Engineer: The starting design is a nanobody against a Myxococcia acyl dehydratase, with both chains numbered sequentially.

Target: MDGPRRGRTHDGRGDETDPARSKRRRRVSDVLNALAEEPELWHLEDYVEALAEGRRLEGGRYVVTEEEILEFGRRFDPQPMHTDPEAAKEGAFGGLVAPGCLTFAIRNALYNQLPVRPALYAGLGLEEMLLPNPVRPGYVLSLRVEVIEARRSKSRPTTGVVQTRQAVLNEDGKTVLTMDAKMIVRARTEE

Nanobody: QVQLVESGGGLVQPGGSLRLSCAASGFTISKYNMAWFRQAPGKEREGVSWLASKFDFKTYVDSVKDRFTISRHNANNTVYLQMNMLKPEDTAIYYCAASASKRLSYKAEKYDYWGQGTQVTVSS

A model of the two together, with the target as the first chain:
């Protein structure tokens, strides 16, 4: 089982150094090239703090195209409402709509856009996935993630259980997918 | 040289709205984690809203959730804080901050660049 890659420990200068002196060492080119936008590694304690503070992450962007719906539908869910725009007009949704499995795949893409990633020990699965509203060509989708449970494991106290509630939304704020995800996340080492 | 300049503060009645601007020079805001902090008289500085450099992920302190919106306009290199349904408890000096760090942080000490602040006063 692969956990998240070990992150780089911080430099030898602590936060007690003069911030102005640290800023003076930065060049314009260093500022412009400080773009290694890697997600922040979160351990159990970070999720506990996020839960306690009621923090909710909202953002991300995914543009849904007709071509993508057709390609995915033909491959994975070849019903007329996903593969034939003309037949779809006469169906229950009044037009072409994404397969539910595509909406879930898009959720994964948005999830990988998050500015944080877990110090993952194991994924435990998904609960109660719902598809409240259809996804149509031209939609721009975003993700909301909220921590709803974070607790230390009694049997393996170097880890804890974290549960998040996730929603995918369109530009009008309507929800196109909800689910809860549960995982085991490593706690920080004592040193 | 890197500079952040806030504007848009002022006096407003409870229930009113203000939009704060943070104009950046010397760097490109789309590549940085941006944040708004505030400090009320006699209180410690607290975070208000954070905007991740990638994909515009944002979060808010619970007390302003659903009332405040952080946004970024790359064309004018400016970050905004739209503040609606203002309350007397929102009275504070508001500071814009930027972090060159790869890591998104919610703590003020992790932010490298700061504006001078702009006063927001919500009269009861």
């Amino acid at each position: 089982m692969d956990g998240p890659r070990r992150g780089r420990t911080h430099d030898g200068r602590g936060d007690e150094t003069d911030p102005a002196r640290s800023k003076r060492r930065r060049r314009v080119s260093d500022v412009l090239n400080a773009l290694a936008e890697e997600p922040e590694l979160w351990h159990l304690e970070d999720y506990v703090e996020a839960l306690a503070e009621g923090r909710r992450l909202e953002g991300g962007r995914y543009v849904v195209t007709e071509e993508e719906i057709l390609e995915f539908g033909r491959r994975f869910d070849p019903q007329p409402m996903h593969t034939d725009p003309e037949a779809a007009k006469e169906g229950a949704f009044g037009g072409l709509v994404a397969p539910g499995c595509l909406t879930f795949a898009i959720r994964n893409a948005l999830y990988n856009q998050l500015p944080v990633r877990p110090a993952l020990y194991a994924g435990l699965g998904l609960e109660e996935m719902l598809l409240p509203n259809p996804v149509r060509p031209g939609y721009v989708l975003s993700l909301r993630v909220e921590v709803i449970e974070a607790r230390r494991s009694k049997s393996r106290p170097t880890t804890g259980v974290v549960q998040t509630r996730q929603a995918v939304l369109n530009e009008d704020g309507k929800t196109v997918l909800t689910m809860d995800a549960k995982m085991i996340v490593r706690a920080r080492t004592e040193e | 040289q890197v500079q952040l300049v806030e504007s848009g503060g002022g006096l407003v009645q409870p229930g009113g709205s203000l939009r704060l601007s943070c104009a950046a020079s010397g760097f490109t805001i789309s590549k940085y984690n941006m944040a708004w902090f505030r400090q009320a008289p006699g209180k410690e500085r607290e975070g208000v809203s954070w905007l991740a450099s990638k994909f515009d992920f944002k979060t808010y302190v619970d007390s302003v959730k659903d009332r405040f919106t952080i946004s970024r306009h790359n064309a004018n290199n400016t970050v905004y804080l739209q503040m609606n349904m203002l309350k007397p408890e929102d009275t504070a000096i508001y500071y814009c901050a930027a972090s060159a760090s790869k890591r998104l942080s919610y703590k003020a000490e992790k932010y490298d660049y700061w504006g001078q602040g702009t006063q927001v006063t919500v009269s009861s």

How does it sit?

Analyst: CDR2 lies along target E58 to G60 and against Q113 to P115, while CDR3 reaches target E40, W42 and R55. All structures and outcomes here are computed, not measured.

Engineer: Binder F57 rests on target L57 to G60 and Q113 to P115, Y32 grazes target L32, and A100 has no steady partner. Is Y32→W + F57→N + A100→Q tolerated without losing predicted affinity?

Analyst: No, it falls sharply, and no reliable pose emerges. Small, polar asparagine probably cannot replace the ring, though the edits aren't separated.

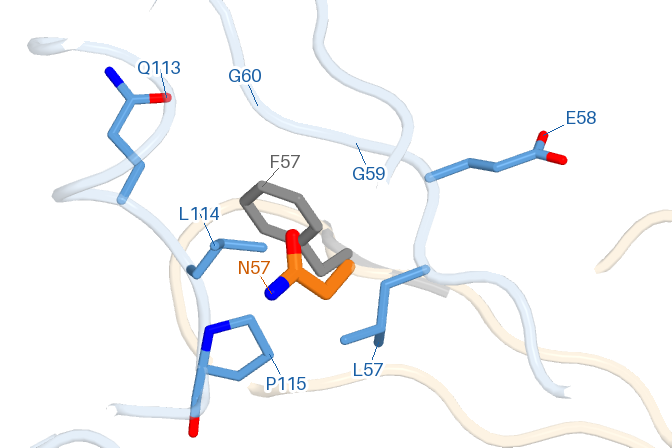
F57→N overlaid on the parent's pose by target L57 to G60 and Q113 to P115, with the old side chain gray, the new orange and the target blue. Only one of the repeated predictions is pictured each time, with dashes for its possible hydrogen bonds; the text follows the consensus of the predictions, so the two can differ.

Engineer: Binder F55 touches target Q113 and hydrogen-bonds to G60, backbone to backbone; D56 brushes target E58 and G59. What happens with F55→M + D56→E?

Analyst: Predicted binding deteriorates greatly, leaving the pose uncertain. Flexible methionine may support that backbone pairing less well than a ring.

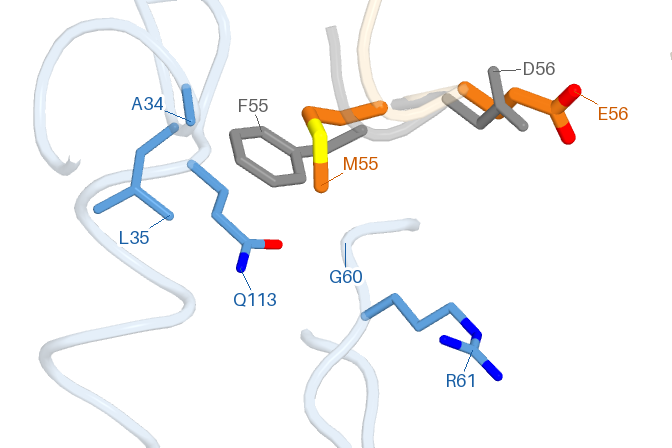
F55→M + D56→E near target G60, R61 and Q113.

Engineer: Does F57→V + K102→T disrupt association? Besides F57's patch, this involves K102's contact with target A36.

Analyst: Yes, severely, in a prediction with no dependable pose. Valine is hydrophobic but probably too short to span the patch.

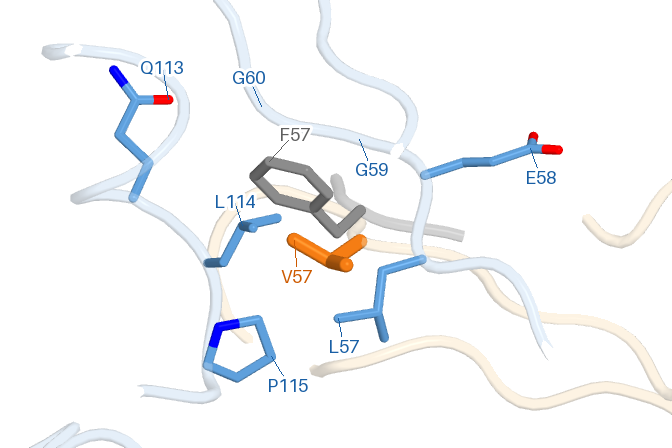
F57→V beside target L57 to G60 and Q113 to P115.

Engineer: Binder R103 leans on target E40, while K107 skims target E49 and Y113 skims target K23 and R26. Is F57→M + R103→K + K107→R + Y113→R worth it?

Analyst: Probably not; binding is predicted to plunge, with no settled pose. Methionine offers length but no flat face, which may matter at 57.

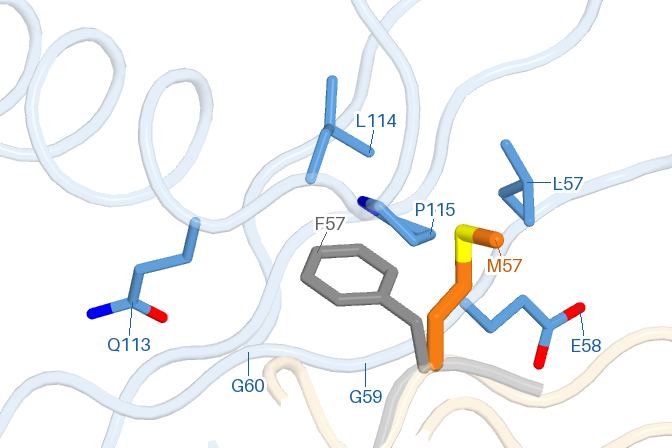
F57→M overlaid by target L57 to G60 and Q113 to P115.

Engineer: Binder L104 sits against target P115, and A100 is free. Is A100→S + L104→F tolerated?

Analyst: Yes, and predicted affinity even improves, making this the parent sequence. The pose shifts, F104 keeps P115, and S100 finds no steady partner. Aromatic rings pack well on proline, a plausible but unisolated cause.

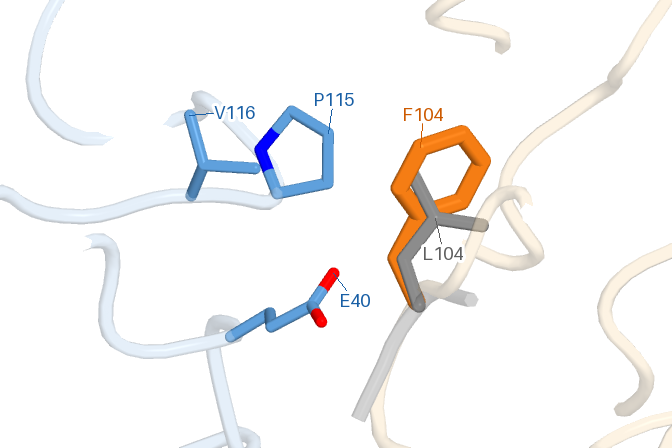
L104→F with target E40, P115 and V116.

Engineer: Binder F55 and K58 pair with the backbone of target G60 and E58, and Y106 contacts target W42 and R55. What happens with F55→Q + K58→D + Y106→M?

Analyst: Modelled binding deteriorates badly, and the pose is unresolved. A ring leaves 55, and aspartate may repel target E58.

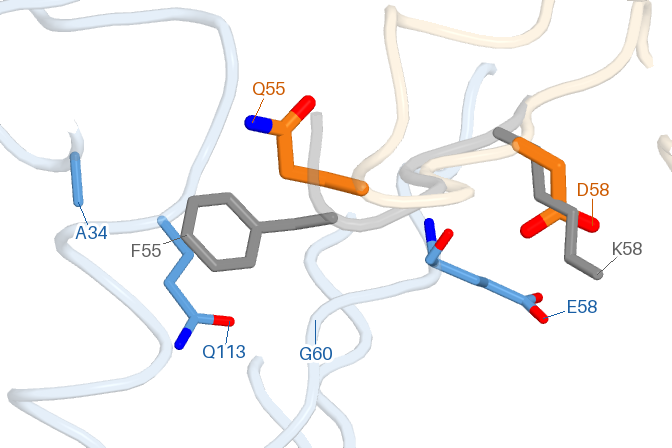
F55→Q + K58→D overlaid by target A34, E58, G60 and Q113.

Engineer: Does F57→V + Y106→M + K107→S disrupt association? These positions meet the target's P115 patch, W42 and R55, and, faintly, E49.

Analyst: Yes, heavily, in the prediction, and no trustworthy pose remains. Shortening 57 is again the likely cause.

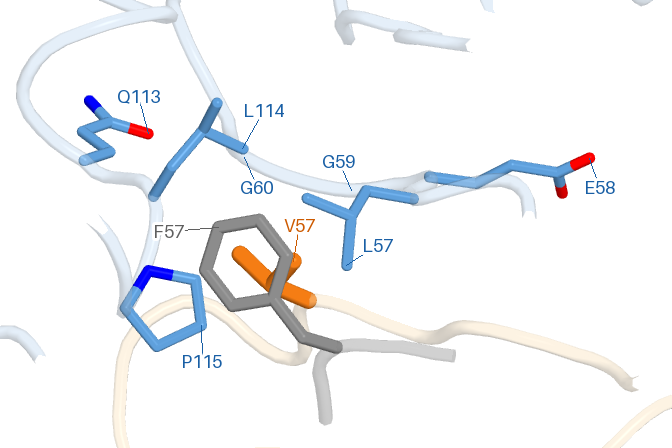
F57→V near target E58 to G60 and P115.

Engineer: Binder F57 and F104 share target P115, and K107 grazes target E49. Is F57→V + F104→T + K107→L worthwhile?

Analyst: Probably not; a steep drop is predicted, without a credible pose. Removing both rings presumably leaves that proline poorly covered.

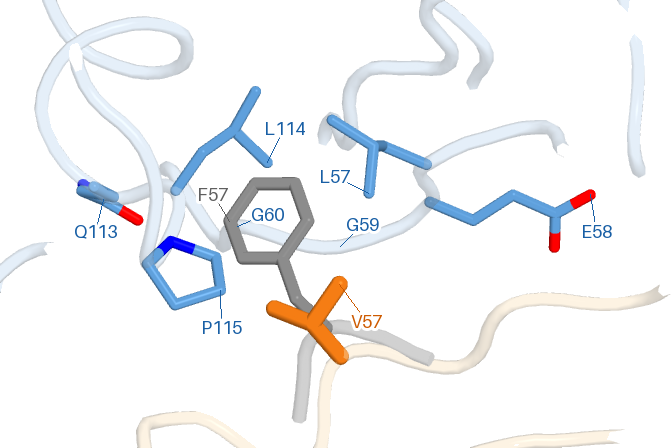
F57→V against target L57 to G60 and Q113 to P115.

Engineer: Binder A52 also touches target P115, and R103 now brushes target E38 and P39. Is A52→L + R103→N tolerated?

Analyst: No, predicted affinity collapses and the placement is uncertain. Leucine may crowd the proline, and asparagine gives up positive charge near an acidic loop.

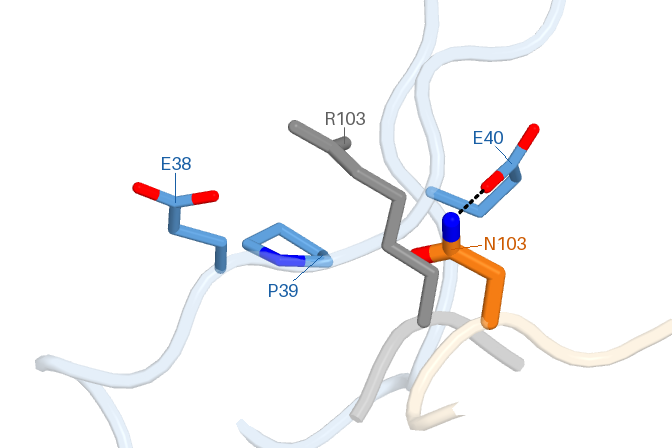
R103→N beside target E38, P39 and E40.

Engineer: Binder T59 hydrogen-bonds to target R56's backbone and touches L57. K102 skims target E37 and E38, and Y106 rests on target W42 and R55. What happens with T59→V + K102→A + Y106→M?

Analyst: Binding probably improves, and all three edits enter the parent sequence. In a shifted pose, V59 meets target R55 and L57, M106 keeps tyrosine's partners, and A102 grazes E37. Binder Y60 pairs with target R56's backbone, perhaps compensating for threonine's bond, and F57 trades target L57 for L143. So M106 alone probably doesn't explain the earlier losses.

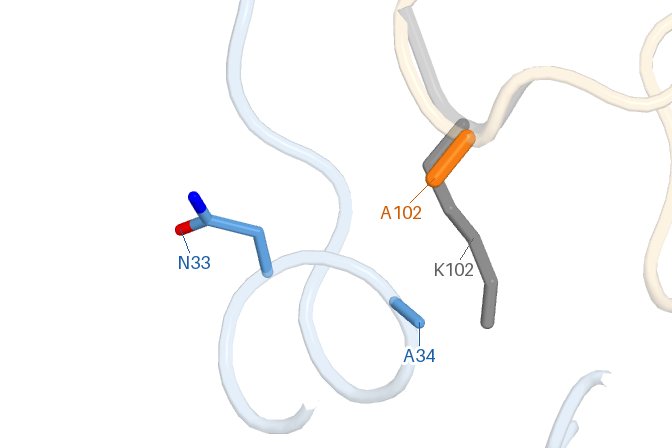
K102→A near target N33 and A34, with the old binder overlaid on the new pose.

Engineer: Binder S100 is free, R103 skims target E37 to P39, K107 lies near target R188, and Y113 touches target R6. Does S100→N + R103→G + K107→D + Y113→K disrupt association?

Analyst: Yes, it is predicted to weaken. The pose moves, N100 and K113 lack steady partners, and G103 just grazes target E38. D107 lands near target E49, so repulsion may contribute.

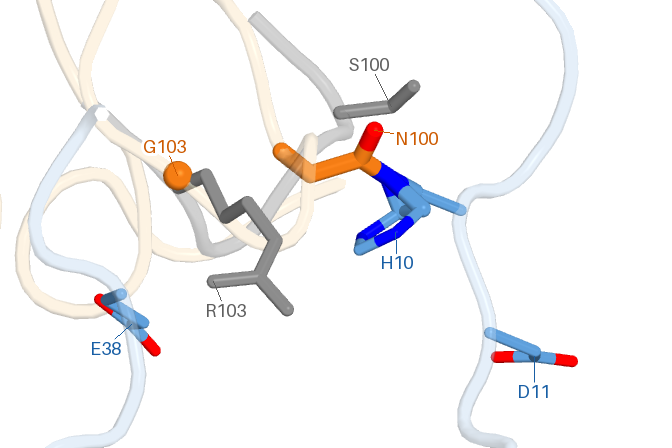
S100→N + R103→G near target H10, D11 and E38, with the old binder overlaid on the new pose.

Engineer: Binder I29 and W50 have no steady contacts, while F57 covers its patch out to target L143. Is I29→V + W50→Y + F57→W worth it?

Analyst: Probably, yes. A gain is predicted, and this becomes the parent sequence. The pose shifts; W57 regains target L57 and hydrogen-bonds to Q113's backbone, while binder K107 forms a salt bridge with target D46. Tryptophan's broader ring and NH donor likely help, though V29 and Y50, still without contacts, could act indirectly.

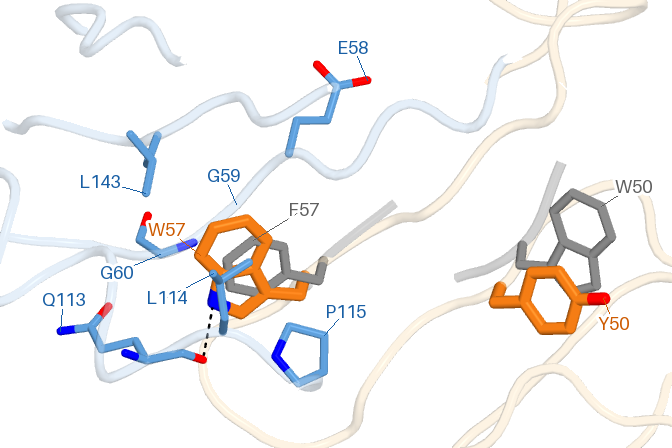
F57→W + W50→Y with target E58 to G60, Q113 to P115 and L143.

Engineer: Binder W57 spans that whole patch, and F104 adjoins target P115. Is W57→V + F104→T tolerated?

Analyst: No, much of the predicted affinity is lost. V57 retains only target L114 and P115, and T104 still meets P115. The shifted binder also loses contacts with target E40, W42 and D46, suggesting the rings help position CDR3.

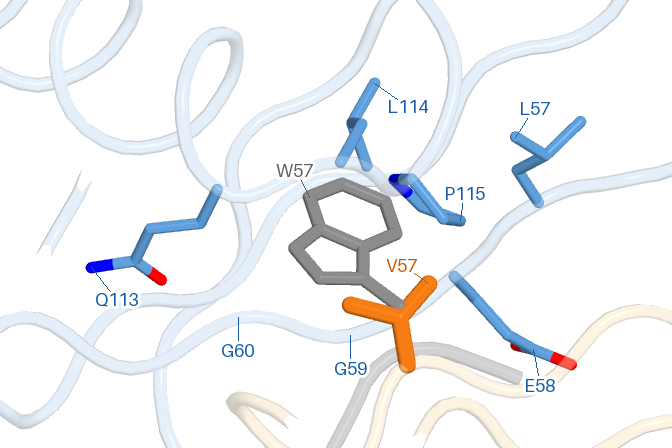
W57→V beside target L57 to G60 and Q113 to P115.

Engineer: Binder V59 touches target R55 and L57, M106 touches target W42 and R55, and S53 and D112 are free. What happens with S53→N + V59→R + M106→F + D112→E?

Analyst: Binding probably improves, updating the parent sequence. R59 lies along target A50, G54 and L57 and hydrogen-bonds to G54's backbone. F106 only brushes target E53; N53 and E112 stay free. As the pose shifts, binder D62 gains a salt bridge with target R55, while Y60 loses its backbone pairing. Arginine's reach may help, but it isn't isolated.

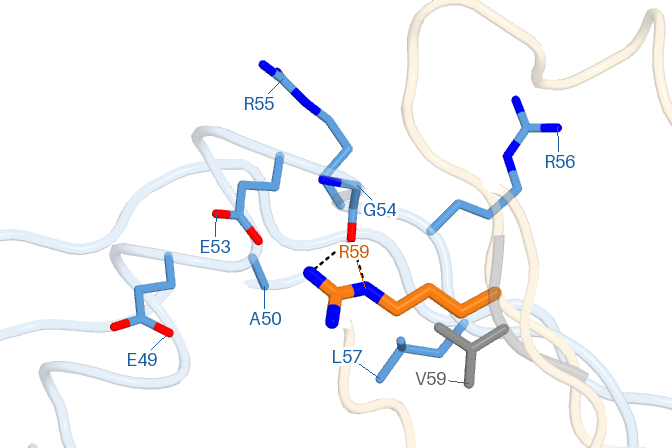
V59→R among target A50, G54, R55 and L57.

Engineer: Binder F55 holds target G60 and Q113, D56 skims target E58 and G59, W57 fills its patch, and F106 grazes target E53. Does F55→Y + D56→N + W57→F + F106→L disrupt association?

Analyst: Yes, modelled association weakens. Y55 and N56 keep their partners, and L106 has none. F57 loses target L57, L143 and the bond to Q113, the likeliest cause. The parent sequence stays.

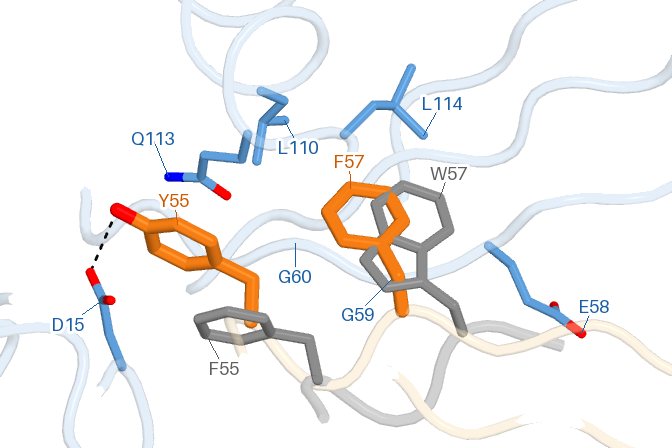
W57→F + F55→Y with target E58 to G60, Q113 and L114.

Engineer: Which design is best overall, and what does this target want?

Analyst: The design that introduces R59 is predicted to bind far better than the start, with a confidently modelled interface.

Its sequence: QVQLVESGGGLVQPGGSLRLSCAASGFTVSKYNMAWFRQAPGKEREGVSYLANKFDWKRYVDSVKDRFTISRHNANNTVYLQMNMLKPEDTAIYYCAASSSARFSFKAEKYEYWGQGTQVTVSS

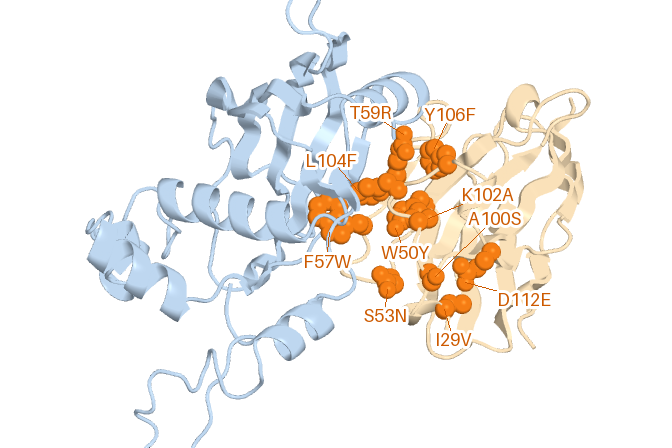
The final complex, with the target pale blue, the binder pale orange and changed side chains as orange spheres.

Analyst: The predictions favor a large aromatic at binder 57, preferably tryptophan, covering target L57 to G60 and Q113 to P115. They favor phenylalanine at 104, which ends up against target W42, L57 and L114 to V116, and a ring at 55, whose backbone pairs with the target strand alongside K58's.

Around that core they favor long R59 and complementary charges: binder D62 and D66 opposite target R55 and R56, and binder K107 and K110 opposite target E49 and E40. Position 106 is more permissive. Avoid nonaromatic side chains at 57 and, more tentatively, bulk at 52 or acids at 58 and 107. Since edits always come in groups, each preference is an inference.